Substitutions in a minibinder directed at the serine-protein kinase RsbW

A leucine with glutamates beside it on the same helix marks the site considered here on RsbW, a serine-protein kinase from Desulfovibrionaceae. The binder is a helical protein of 65 residues. All structures and effects on binding described below are computational predictions, not measurements.

Target sequence: MARIMLPARVDSCAPAMEFLREHLAADHAGILGFVELAVEELLVNVATYAYAGPCPQEGDRNAHWGQMELGFKRVSMDSAPFLCVWIRDWGTSFDPFMETATPDTSLAAEERPIGGLGVHLVKNVSAHHCYSGDDGTNTIELYFQLARDEN

Starting binder: RKKMTKEEAIKEMKRQMRKVRKGSYREFIRKHDALLNEAYREYGFSIEELIALALELREIRFEKN

A model of the two together, with the target as the first chain:
């Protein structure tokens, strides 16, 4: 298990990828490309949408405003090994896995698939995904099945 | 007439991606997204083909000079 705190900005993609490669390349090389692809898409979503509105000031300690967390842990599900990778932010509630809506219809018809494609790729490279939104915290968990070591 | 195969399109997309590999990560991501959408909309790539392409294009960022 390891985690890193990063600014919720696109420029955080580079240190996020360094973090993933540092921790996963030796033991989980077979899924690393899928993990990187998925985390990049979700990080860009957080950077774009989580903090687009004004910082909430009432009733909140905004210690994490503008930040995100990237982490991973190994878990067992039904006796099979998985890597759980999570991305967390403290911004506006947003579940990217809700049914893909068409883009805002006030503009360009041919631009309609752009936002949905990235999320569809995330769904297809992960075995499972889960969104939870609680108390000003958004967490997305992705699960990648690991190879079982048999002798 | 001016139809490239999927394989020829991948080669051309890799060439375009290399032009931005040393730029900002934002430029790289924008180009990556644009090329995936082109593959989907213009060349009819399946989801599996798009995933394979996405991985290939991302590896360009990590190529040695």

Each mutant is made from, and compared with, the best design so far.

In R41L+I51S, binder Arg41 on helix 2 originally grazes target Glu110, while Ile51 on helix 3 rests against target Phe34, Asn124 and Val125. Predicted affinity decreases. Leu41 meets target Ile114 and Ser51 hydrogen-bonds to Asn124, but some helix 2 packing disappears. Losing the nonpolar cover on Phe34 and Val125 may be responsible, although neither substitution is tested alone.

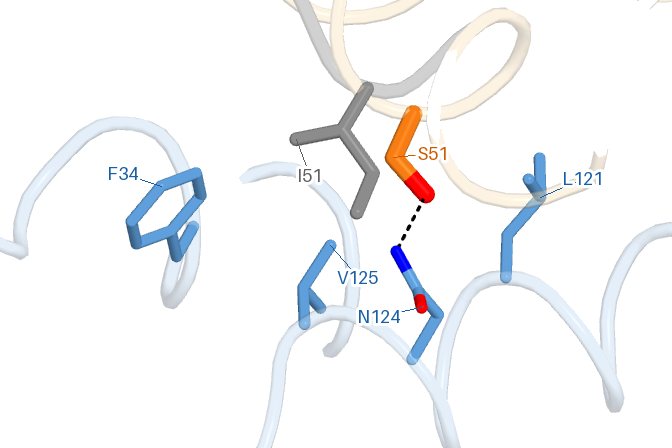
I51S beside target Phe34, Asn124 and Val125, with the old side chain gray, the new one orange and target residues blue. In every panel, a dashed line is a polar contact in that particular model; the discussion ignores those that don't recur across predictions.

L55D+F62Q replaces two helix 3 residues, a leucine lying against target Gly33, Phe34 and Leu37, and a phenylalanine against target Arg21. The result is a large predicted loss. Asp55 sits near the like charge of target Glu36, which loses its salt bridge to binder Arg58, and Gln62 scarcely reaches Arg21. Repulsion and lost packing probably both contribute.

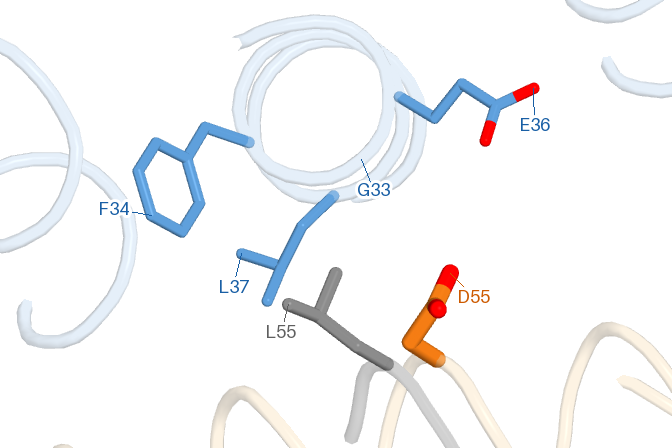
L55D among target Gly33, Phe34, Glu36 and Leu37.

E59V removes a helix 3 glutamate that pairs with target Arg21 but also lies near target Glu36. This mutant comes out far behind in the prediction. It cannot be placed reliably on the target, so the importance of the salt bridge is only an inference.

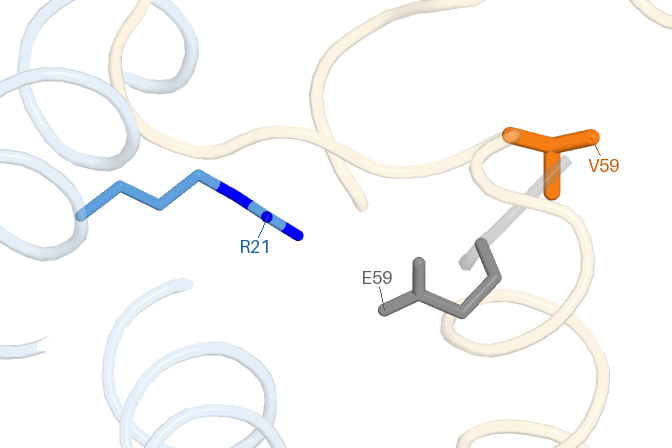
E59V near target Arg21, with the mutant laid onto the earlier design's pose.

With Y40K, binder helix 2 exchanges a ring that leans on target Leu117 for a lysine. A predicted loss follows. Lys40 makes only glancing contact, presumably because a flexible, charged chain covers leucine less well.

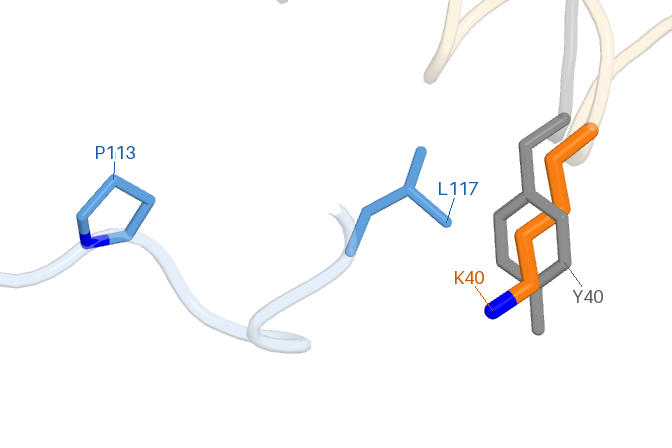
Y40K next to target Pro113 and Leu117.

R26G+L55F alters the helix 2 arginine touching target Val10 and the leucine over target Gly33, Phe34 and Leu37. Predicted affinity falls. Gly26 hardly reaches Val10, and although Phe55 keeps the leucine's partners, binder Ile51 loses Phe34 and binder Arg58 loses Leu37. The ring may crowd its neighbours, and glycine may loosen helix 2.

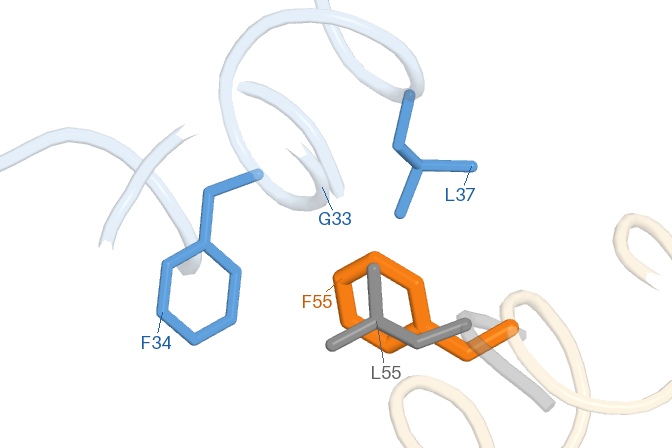
L55F over target Gly33, Phe34 and Leu37.

I51Y puts an aromatic ring in place of the isoleucine that meets target Phe34, Asn124 and Val125. Predicted affinity decreases sharply. No dependable arrangement of the complex emerges, so there are no new contacts to interpret, but tyrosine may be too bulky for the space.

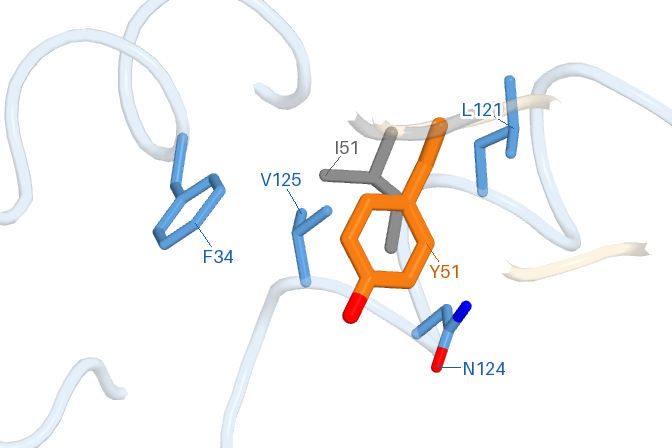
I51Y among target Phe34, Leu121, Asn124 and Val125.

Y40R+L55M changes the tyrosine on target Leu117 and the leucine on target Gly33, Phe34 and Leu37. The pair comes out behind in the prediction. Met55 retains the leucine's contacts, whereas Arg40 only brushes Leu117. The resemblance to Y40K suggests, without proving, that removing the tyrosine is costly.

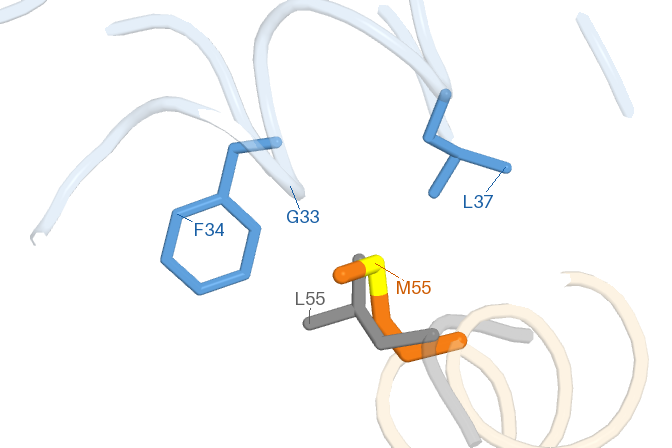
L55M against target Gly33, Phe34 and Leu37.

L55T changes only the leucine covering target Gly33, Phe34 and Leu37, and predicted affinity decreases. Thr55 keeps just a marginal contact with Leu37, and despite new contacts elsewhere, binder Arg58 loses its salt bridge to target Glu36. Threonine seems too short and polar for this patch.

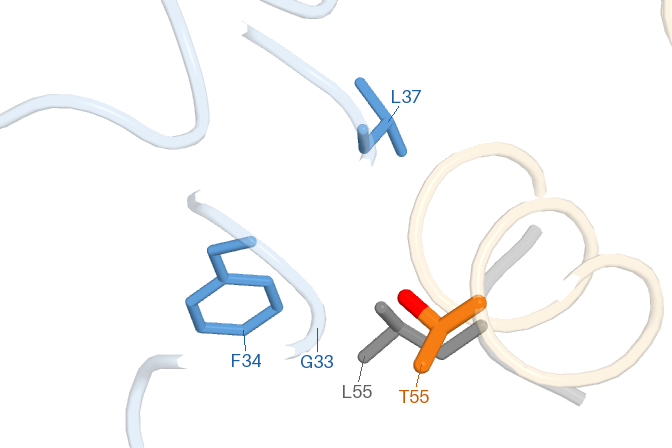
L55T facing target Gly33, Phe34 and Leu37.

A54I enlarges a helix 3 alanine that sits against target Leu37. The predicted loss is large. Ile54 still touches Leu37, but binder Arg58 no longer does, and binder Ile29 parts from target Cys13 and Val44. The branched side chain plausibly wedges the surfaces apart.

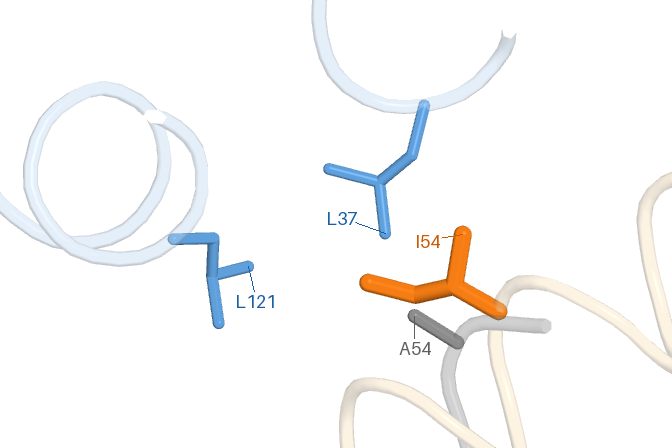
A54I beside target Leu37 and Leu121.

H32K replaces a helix 2 histidine in faint contact with target Leu37. Predicted affinity increases, and the substitution is carried forward. Lys32 forms salt bridges with target Glu40 and Glu41, while binder Arg41 gains a hydrogen bond to the backbone of target Arg112 and binder Arg58 settles against Glu40. Lysine's reach and full positive charge likely suit these acids better than a mostly neutral histidine.

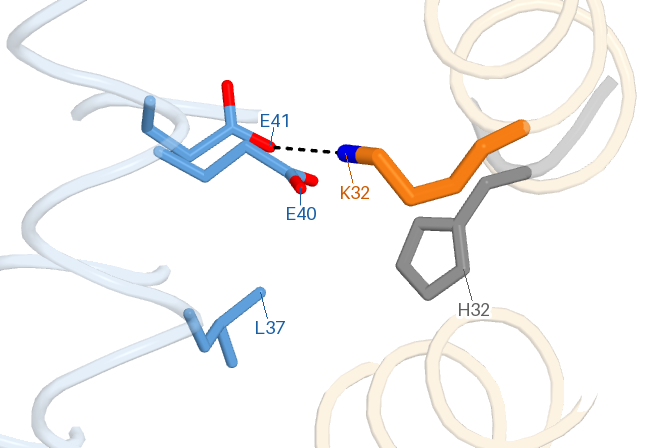
H32K near target Leu37, Glu40 and Glu41.

D33S+R58M removes a helix 2 aspartate close to the like charge of target Glu41, and a helix 3 arginine that lies across target Leu37 and pairs with Glu36 and Glu40. Predicted affinity is essentially unchanged, and neither substitution is kept. Ser33 meets target Ile114, while Met58 preserves the arginine's packing without its salt bridges. Relief of repulsion may offset the lost attraction.

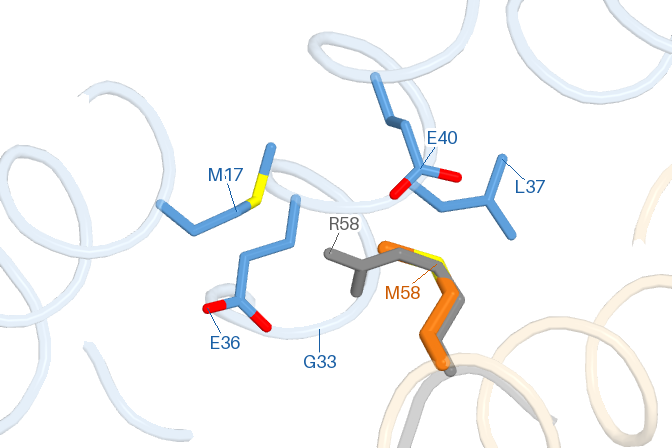
R58M alongside target Glu36, Leu37 and Glu40.

In I29V+K31M, both on helix 2, the original isoleucine contacts target Glu40 and Val44, and the lysine has no lasting partner on the target. The pair brings a predicted gain and joins H32K in the best design so far. Val29 keeps only Val44, binder Phe28 now rests on Glu40, and Met31 remains without a consistent contact. The smaller valine may let the helix settle differently, but the two effects cannot be separated.

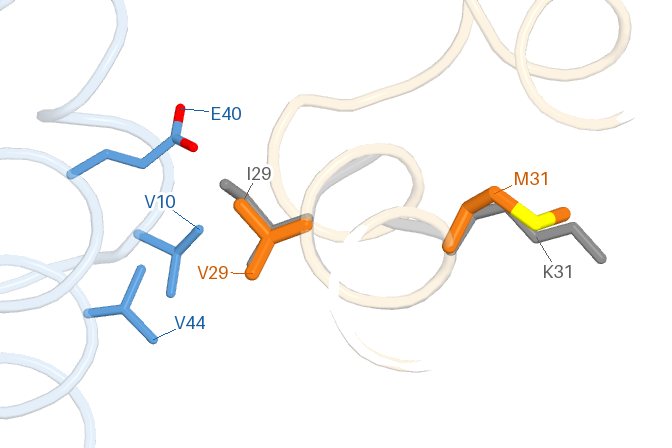
I29V+K31M with target Val10, Glu40 and Val44.

F62R replaces a phenylalanine that now lies against target Met17. The mutant comes out about level in the prediction and is not retained. Arg62 forms a salt bridge with target Glu36 but also presses against the positively charged target Arg21, so attraction and repulsion may cancel.

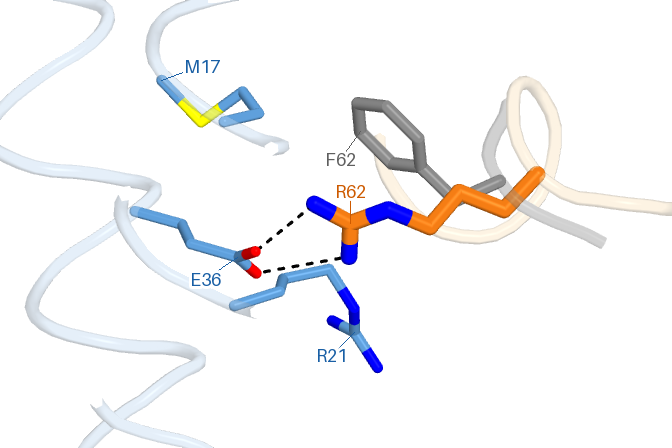
F62R among target Met17, Arg21 and Glu36.

N37H exchanges a helix 2 asparagine that just reaches target Leu117. Predicted affinity holds about steady, and the asparagine stays. His37 touches Leu117 just as lightly, and although binder Phe62 loses target Met17, this position appears to contribute little with either residue.

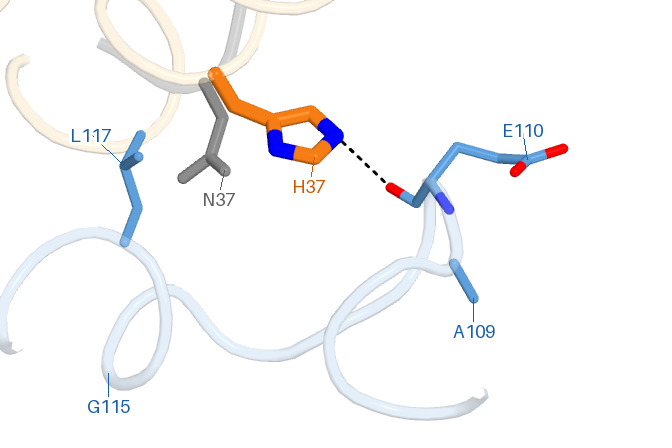
N37H near target Ala109, Glu110 and Leu117.

R26A shortens the arginine resting on target Val10. The prediction shows no clear gain or loss, so the arginine remains. Ala26 merely skims Val10, and binder Tyr40 loses contact with target Pro103. The Val10 contact seems dispensable, suggesting that the earlier predicted loss with R26G+L55F comes from glycine's flexibility or from Phe55.

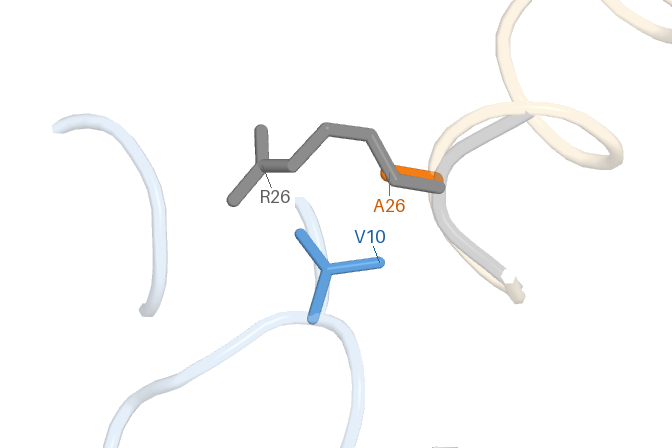
R26A beside target Val10.

M17A+R58M alters a helix 1 methionine with no persistent target contact, together with the arginine spanning target Glu36, Leu37 and Glu40. This mutant comes out behind in the prediction. Ala17 likewise has no regular partner, Met58 again packs without salt bridges, and binder Phe28 leaves Glu40. The missing charge may tell here because D33S is absent, although Ala17 could also disturb the binder's fold.

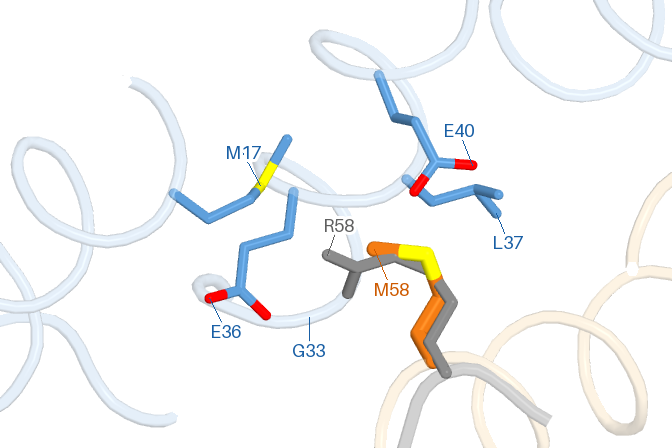
R58M facing target Glu36, Leu37 and Glu40.

The best design overall carries I29V+K31M+H32K. It comes out far ahead of the starting binder in the prediction, and its interface is modelled with confidence.

Final binder: RKKMTKEEAIKEMKRQMRKVRKGSYREFVRMKDALLNEAYREYGFSIEELIALALELREIRFEKN

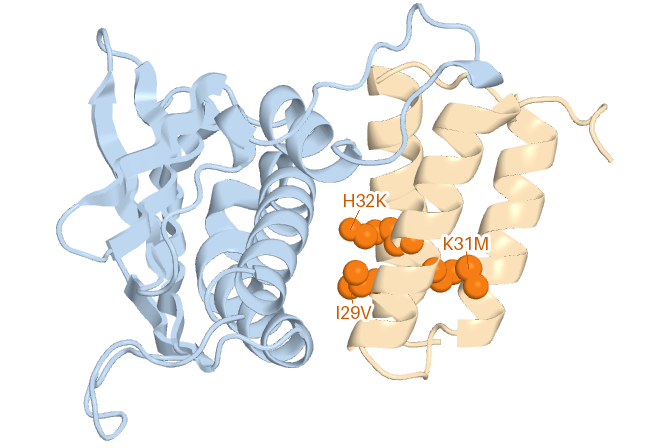
The whole final complex, with the target pale blue, the binder pale orange and side chains that differ from the start as orange spheres.

Against this target, the predictions favor closely fitted nonpolar side chains bordered by positive charge. On binder helix 3, they favor isoleucine at 51 against target Phe34 and Val125, a small alanine at 54 against Leu37, and leucine at 55 over Gly33, Phe34 and Leu37. Binder Lys32 and Arg58 answer the acidic row of target Glu36, Glu40 and Glu41, with the clearest evidence for the lysine. Binder Tyr40, which finally lies against target loop residues Pro103, Thr105 and Arg112, is best left aromatic, Glu59 is preferred to valine, and Val29 and Met31 are favored as a pair. The predictions argue against added bulk at binder positions 51 and 54, short polar or acidic residues at 55, and positive charge at 40.